The target is an ESAT-6-like protein from Bacillota: MSVKINVDPARLEASASHIEQMYMNYEREYRRLFQDVQTMGNNWQGKDNQAFVQQINGFAKDFASMRNLMKEYAEFLKASARAYRNTQNERAQQARHLIN

The starting design is a 78-residue minibinder: MTTDERIDALLDELDEIHASIPEDDDSPATRILRIGYLHAKNAARKARAATNPQLKRYLLRDGRVIVRAIRGWAEALR

This is the structural model for those sequences.
């Protein structure tokens, strides 16, 4: 027995758009945090501040990985919506030809 | 609330998030949750251990930004 899932392409597109807005907002927030760290380092000469900046820069890689995966998932949702619309159009065309 | 109390609250929040992550799911959606969880957990642990107040506060902010992102991600998948 197969599991059948009814898919609404419009909901997939809306979810993709929502995810894109979320990671753009998250990226903006992280860039501001990172710039605050850079400004702090510019105002301080102490080794503690330099170690602080080095430690935080090590976390930027994990953020980039998360952002890239979110972007890939949003693109997957958009591609899925296009595929589903194409299938619906093929069925509508077949039904029209059968009625004629 | 003190900084340490805020760090403890973040660790409690991360325990809730960890409990919600499926153990047998290797989907990209779940991998994002795992990456964010591990990152924020590391930030919180380092913040707890740090003695420099600026370092503690910055690591706490980093962890909270990540938690906000993965909570929003989890909600978007519903």
């Amino acid at each position: 027995m197969s599991v059948k899932i009814n898919v609404d392409p419009a909901r997939l597109e809306a979810s993709a758009s929502h995810i894109e807005q979320m990671y753009m907002n998250y990226e903006r927030e992280y860039r501001r945090l990172f710039q605050d760290v850079q400004t702090m380092g510019n105002n301080w000469q102490g080794k503690d501040n330099q170690a602080f900046v080095q430690q935080i820069n090590g976390f930027a890689k994990d953020f980039a990985s998360m952002r890239n995966l979110m972007k890939e998932y949003a693109e997957f949702l958009k591609a899925s919506a296009r595929a589903y619309r194409n299938t619906q159009n093929e069925r509508a065309q077949q039904a029209r030809h059968l009625i004629n | 609330m003190t900084t340490d109390e805020r760090i403890d609250a973040l660790l409690d929040e991360l325990d809730e998030i960890h409990a919600s992550i499926p153990e047998d799911d290797d989907s990209p959606a779940t991998r994002i949750l795992r990456i964010g969880y591990l990152h924020a957990k590391n930030a919180a642990r380092k913040a707890r251990a740090a003695t420099n107040p600026q370092l503690k506060r910055y690591l706490l902010r980093d962890g909270r930004v990540i938690v906000r992102a993965i909570r929003g991600w989890a909600e978007a998948l519903r």

The site is almost entirely helical. It combines nonpolar and aromatic target residues, such as Met22, Phe59, Met66 and Tyr73, with polar ones, such as Glu29, Gln55 and Asp62. All structures here are models, and all binding effects are computed from them rather than measured. The starting design, which has no reliable bound pose, is the current lead at the outset.

## Trial 1: R68K

Problem: Does R68K impair predicted binding to the target?

Solution: No; predicted binding is left about the same. The swap keeps a positive charge on binder helix 3. Neither version docks convincingly, so there are no contacts to compare, and the current lead stays.

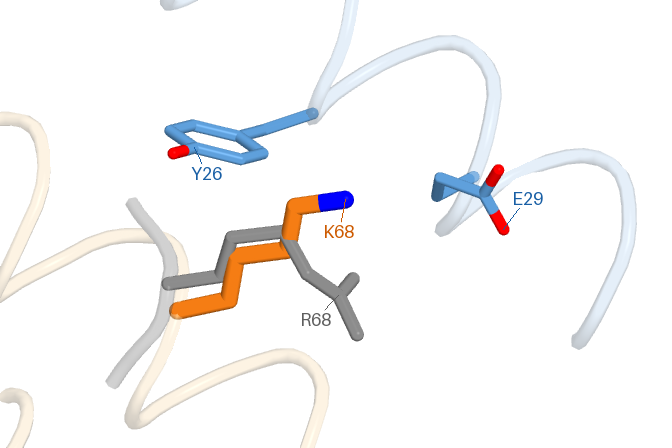
R68K is shown with the old side chain in gray, the new one in orange, and target Tyr26 and Glu29 in blue. Dashes in these pictures mark polar contacts in a single prediction; some don't hold up in repeat predictions, and the text doesn't count them.

## Trial 2: I35W

Problem: How would you characterise the binding outcome of I35W?

Solution: Predicted binding is impaired. A bulky indole replaces a branched side chain on binder helix 2. With both poses uncertain, contacts cannot explain the decline. Ile35 stays.

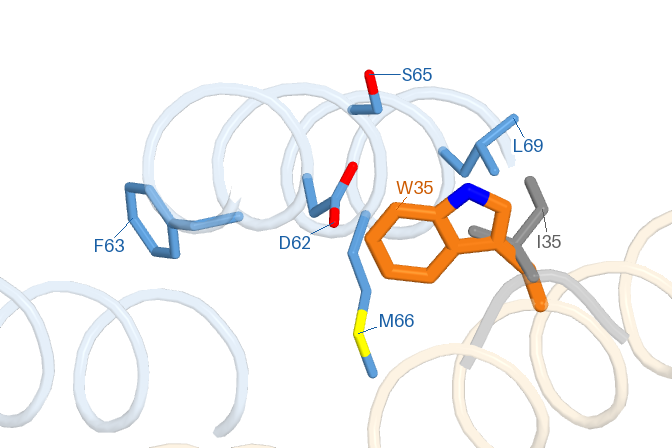
I35W is shown with target Asp62, Phe63, Met66 and Leu69.

## Trial 3: L55V

Problem: Could L55V cost the binder some of its grip?

Solution: No, the modelled grip stays about as before. The previously unsettled binder now has a pose, with Val55 on helix 3 against target Trp44, Asp48 and Phe52. This brings no clear advantage, and the swap is not kept.

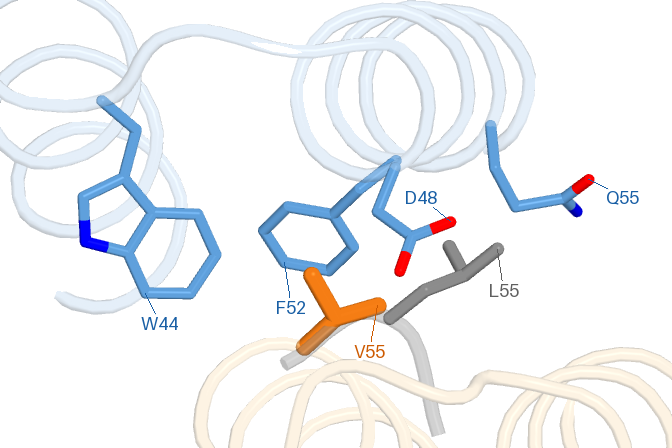
L55V appears with target Trp44, Asp48, Phe52 and Gln55.

## Trial 4: I35T

Problem: Is binding enhanced by the I35T variant?

Solution: No, it is predicted to be essentially unaltered. The smaller, more polar threonine on helix 2 rests against target Met66, whereas the isoleucine version cannot be placed reliably. The starting design remains the current lead.

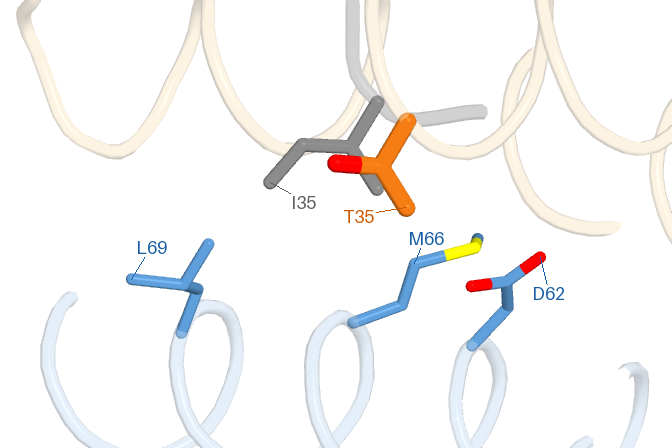
I35T is drawn with target Asp62, Met66 and Leu69.

## Trial 5: L59Y and W73F

Problem: Do L59Y and W73F together impair binding?

Solution: No, they improve predicted binding, and a defined pose emerges. On binder helix 3, Tyr59 offers a hydroxyl that leucine lacks and hydrogen-bonds to target Gln55. Binder Phe73 nestles among target Ile19, Met22, Met70 and Tyr73, a patch suited to a nonpolar ring. Neither swap can be credited alone, and both enter the current lead.

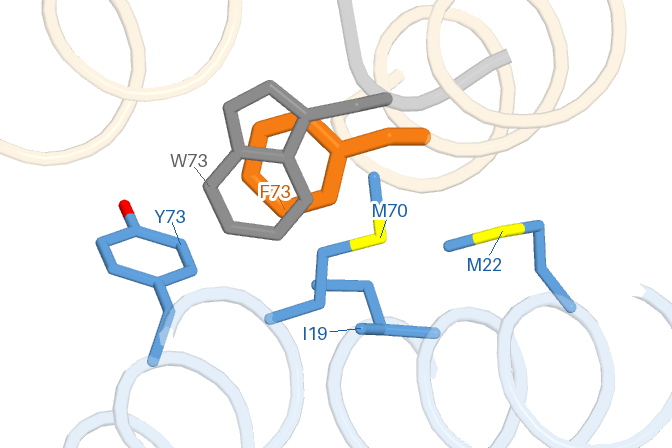
W73F is shown with target Ile19, Met22, Met70 and Tyr73.

## Trial 6: I32L

Problem: What is the binding outcome of I32L?

Solution: Computed binding is impaired. Ile32 on binder helix 2 touches target Leu69, Met70 and Tyr73. Leucine loses the tyrosine contact, and binder Ile35 also parts from target Met66. Since the two side chains are equal in size, the position of the branch probably matters. Ile32 stays.

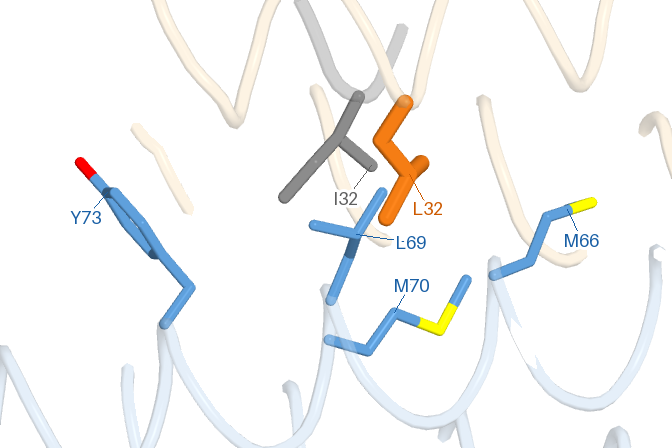
I32L appears with target Met66, Leu69, Met70 and Tyr73.

## Trial 7: A69L

Problem: Could A69L loosen the binder's grip?

Solution: No, the predicted grip is much the same. Ala69 on helix 3 meets target Tyr26, and leucine also reaches Met22 and Met70. Elsewhere, binder His39, Lys46 and Tyr58 gain contacts, but Pro28 and Ile32 lose target Tyr73, and Ile35 loses target Leu69. Gains and losses may cancel, and the swap is set aside.

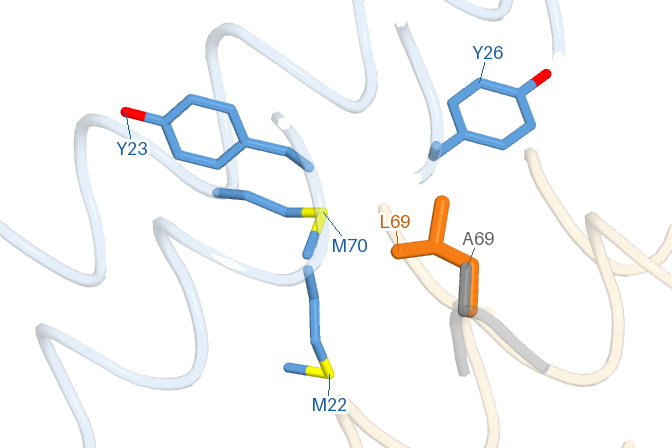
A69L is drawn with target Met22, Tyr23, Tyr26 and Met70.

## Trial 8: G72V

Problem: Does the G72V variant enhance binding?

Solution: No, predicted binding is greatly diminished. Gly72 on binder helix 3 only grazes target Met22, and with valine the binder no longer docks reliably. A branched side chain may crowd this close approach, so glycine stays.

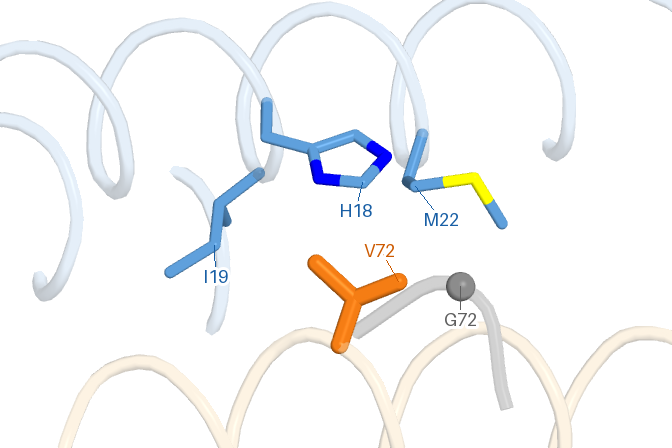
G72V is shown with target His18, Ile19 and Met22.

## Trial 9: G36S and I70V

Problem: Do G36S and I70V together impair binding?

Solution: Yes, modelled binding is severely impaired. Binder Gly36 on helix 2 brushes target Met66, while Ile70 on helix 3 lightly touches target Met66 and Met70. After the swaps, the pose is uncertain. Added bulk at 36, lost bulk at 70 or both could be responsible, and neither swap is kept.

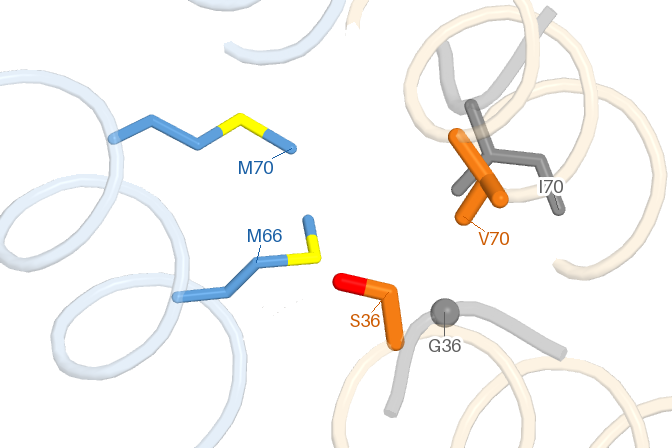
G36S and I70V appear with target Met66 and Met70.

## Trial 10: N52M

Problem: How would you describe binding after N52M?

Solution: Predicted binding is about unchanged. Asparagine and methionine at this binder loop position both lean on target Trp44, so the greasier side chain seems to add little. Asn52 stays.

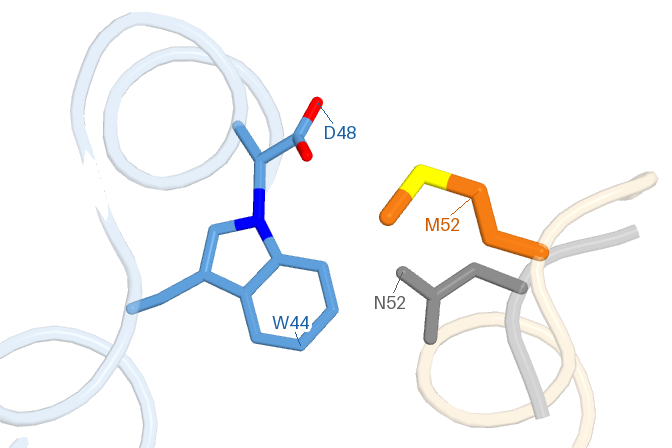
N52M is drawn with target Trp44 and Asp48.

## Trial 11: Y58N

Problem: Could Y58N cost the binder some of its grip?

Solution: No, the predicted grip tightens greatly. Tyr58 on helix 3 lies against target Leu33 and Val37, whereas asparagine hydrogen-bonds to target Gln55. Binder Asp62 also gains a hydrogen bond to Gln55, and Leu55 gains contact with target Ala51 and Gln55, although Asn52 leaves target Trp44. The small, neutral amide may let the helix settle more favorably. Y58N joins the current lead.

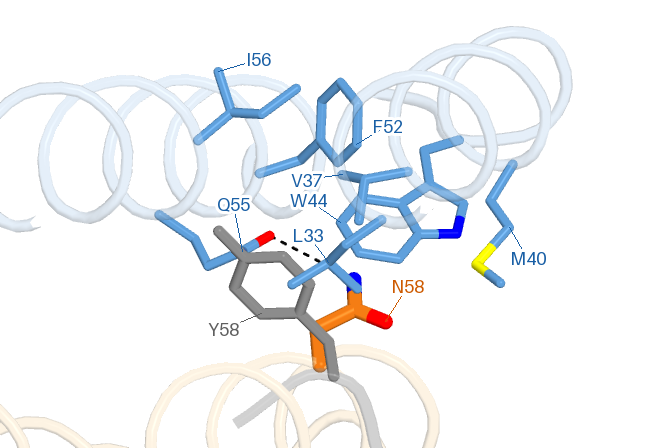
Y58N is shown with target Leu33, Val37, Phe52 and Gln55.

## Trial 12: G36M

Problem: Is binding enhanced by the G36M variant?

Solution: No, computed binding is sharply diminished. Binder Gly36 just reaches target Met66, and methionine leaves no dependable pose. The earlier pair containing G36S also fares badly, consistent with little room for a side chain at this point on helix 2. Glycine stays.

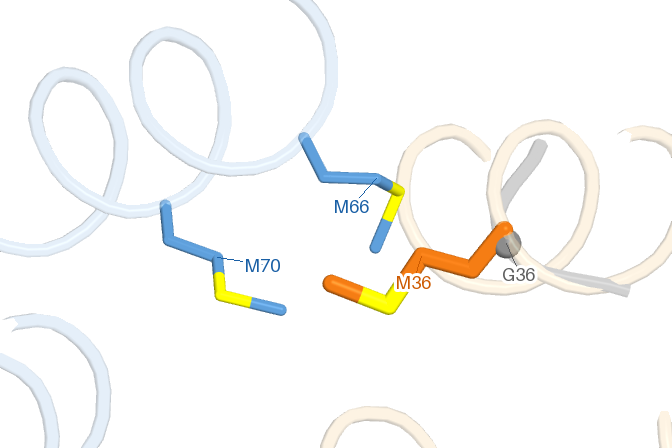
G36M is laid onto the earlier design's pose, with target Met66 and Met70.

## Trial 13: A29V and N58D

Problem: Do A29V and N58D together impair binding?

Solution: Yes, predicted binding is badly impaired, and the pose becomes unreliable. Valine enlarges Ala29 on helix 2, which sits against target Tyr73. Aspartate puts a charge where binder Asn58 hydrogen-bonds to target Gln55. This trial cannot separate the two effects, and both swaps are dropped.

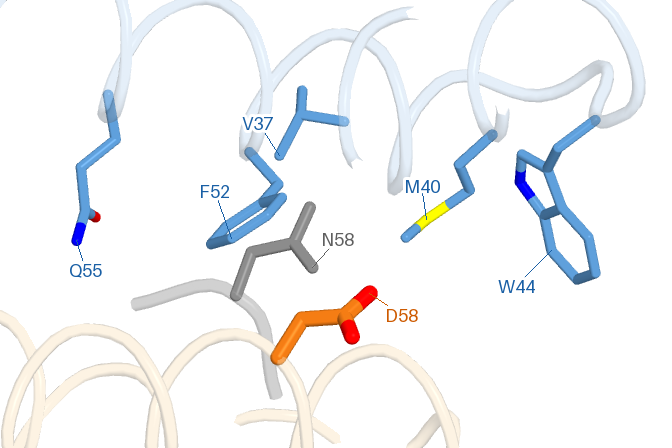
N58D appears with target Val37, Met40, Phe52 and Gln55.

## Trial 14: H39Y

Problem: How would you characterise the binding outcome of H39Y?

Solution: Modelled binding is strongly impaired. His39 on binder helix 2 fits against target Asp62 and Met66, while the tyrosine variant cannot be placed with confidence. The larger ring may not fit, or may suit the neighbouring acid less well. His39 stays.

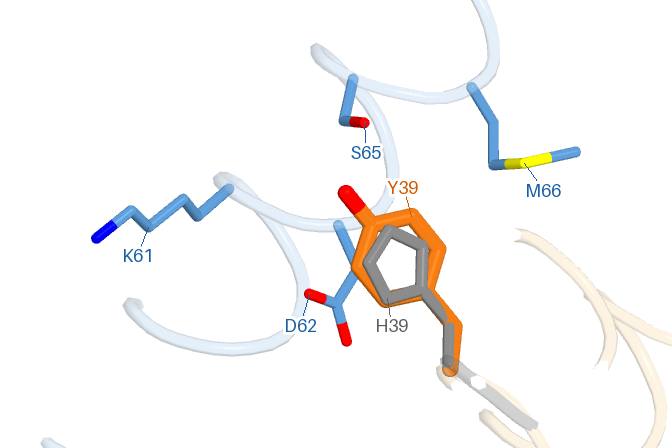
H39Y is laid onto the earlier design's pose, with target Lys61, Asp62, Ser65 and Met66.

## Trial 15: N58F

Problem: Could N58F weaken the binder's grip?

Solution: Yes, the predicted grip loosens greatly. Phenylalanine contacts target Leu33, Val37 and Phe59, but the hydrogen bonds from binder positions 58 and 62 to target Gln55 vanish, as does Leu55's packing with target Ala51 and Gln55. Binder Lys46 and Tyr59 bond to Gln55 instead, and Asn52 regains target Trp44, apparently without compensating. Both rings tried at 58 trail asparagine, which stays.

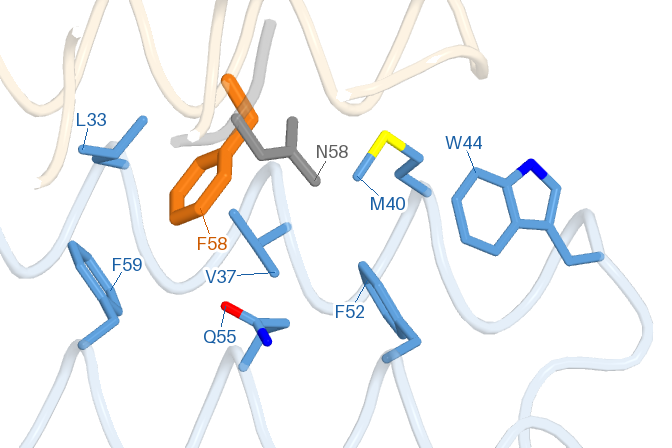
N58F is drawn with target Leu33, Val37, Gln55 and Phe59.

## Trial 16: N58D

Problem: Is binding enhanced by N58D alone?

Solution: No, predicted binding is greatly diminished, with no trustworthy pose. Aspartate is about the size of asparagine, but it is charged and its side chain cannot donate a hydrogen bond to target Gln55, so small size seems insufficient. This swap could account for trial 13, leaving the effect of A29V unknown. Asn58 stays.

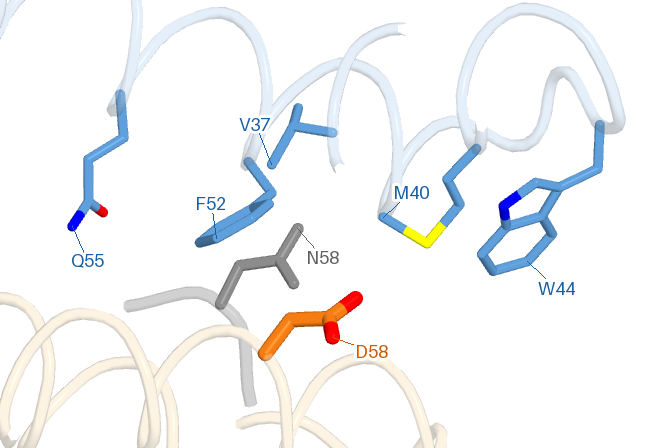
N58D is shown with target Val37, Trp44, Phe52 and Gln55.

## Trial 17: D62L and F73N

Problem: Do D62L and F73N together impair binding?

Solution: Yes, computed binding is heavily impaired. On binder helix 3, Leu62 trades aspartate's hydrogen bond to target Gln55 for packing with Leu33 and Phe63, while keeping Phe59. Binder Asn73 merely skims target Met22 and Met70, in the patch phenylalanine fills. Binder Ile66 gains target Phe63, but Asn58 loses its hydrogen bond and Leu55 loses contacts. Vacating the nonpolar patch is a plausible cause, though neither swap is isolated. Both are dropped.

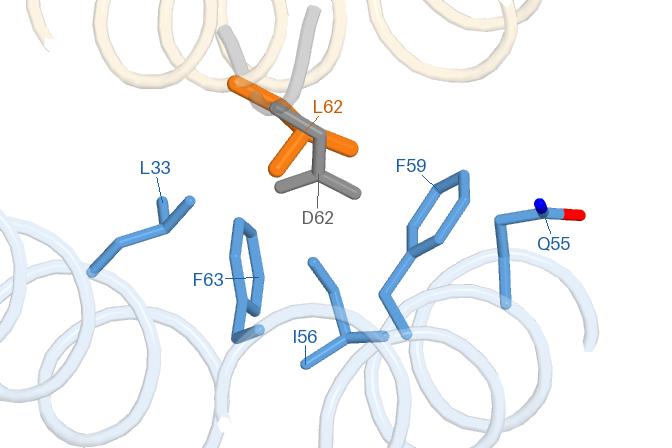
D62L appears with target Leu33, Gln55, Phe59 and Phe63.

## Trial 18: A43Y

Problem: What is the binding outcome of A43Y?

Solution: Predicted binding improves. Ala43 on binder helix 2 makes no lasting contact, whereas tyrosine lies against target Asp62 and hydrogen-bonds to it. Its reach and its hydroxyl, a good partner for a carboxylate, probably explain the gain. A43Y joins the current lead.

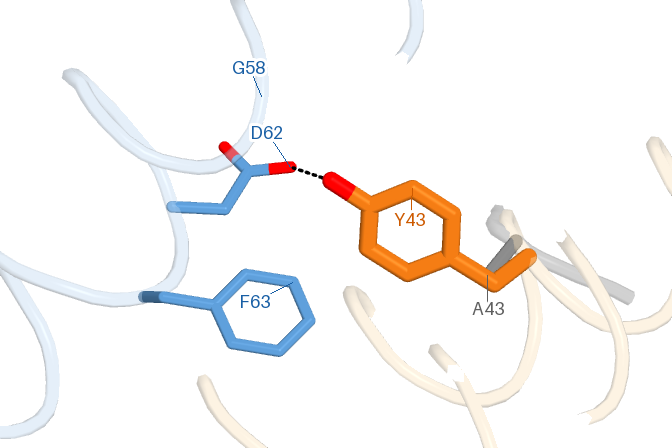
A43Y is drawn with target Gly58, Asp62 and Phe63.

## Trial 19: D62A

Problem: Could D62A cost the binder some of its grip?

Solution: No, the modelled grip tightens. Binder position 62 gives up its hydrogen bond to target Gln55, and alanine tucks against target Phe59 and Phe63. Binder Leu55 gains a backbone hydrogen bond to Gln55, while Asn58 adds contacts with target Val37 and Phe59. Removing a charge beside aromatic rings probably eases burial. D62A is kept.

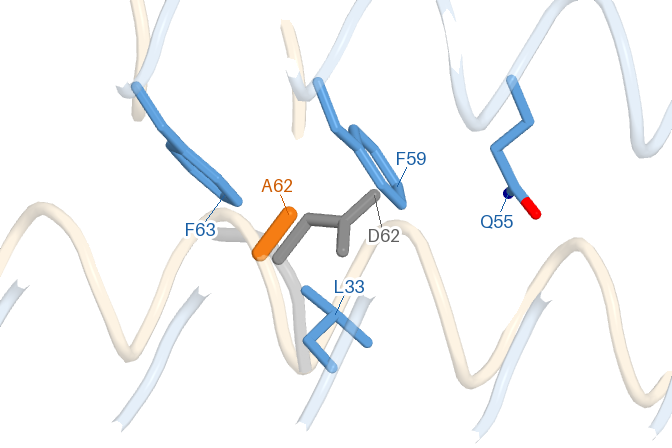
D62A is shown with target Leu33, Gln55, Phe59 and Phe63.

## The resulting design

The best design carries A43Y, Y58N, L59Y, D62A and W73F: MTTDERIDALLDELDEIHASIPEDDDSPATRILRIGYLHAKNYARKARAATNPQLKRNYLRAGRVIVRAIRGFAEALR

It has a confidently modelled interface, and its predicted binding is far better than that of the start.

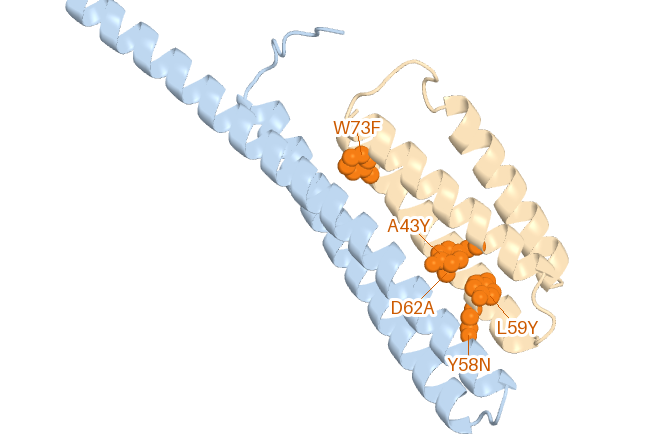
The whole complex shows the target in pale blue and the binder in pale orange, with side chains that differ from the start as orange spheres.

## What this target wants

On binder helix 3, the predictions favor a small, neutral amide at 58 facing target Gln55, with Leu55 and Tyr59 packed around that glutamine. They prefer alanine to aspartate at 62, beside target Phe59 and Phe63. Phenylalanine at 73 appears to suit the nonpolar patch around target Met22, although it is only changed in paired swaps. Binder Arg61 and Arg68 form modelled salt bridges with target Asp36 and Glu29, respectively, but their contribution is not established.

On helix 2, the predictions favor isoleucine at 32 against target Leu69 and Tyr73, along with histidine at 39 and a hydrogen-bonding tyrosine at 43 beside target Asp62.

They disfavor bulk in place of binder Gly36 or Gly72, an aromatic ring or aspartate at 58, leucine at 32 and tyrosine at 39. Extra nonpolar contact, as with leucine at 69, does not by itself ensure better predicted binding.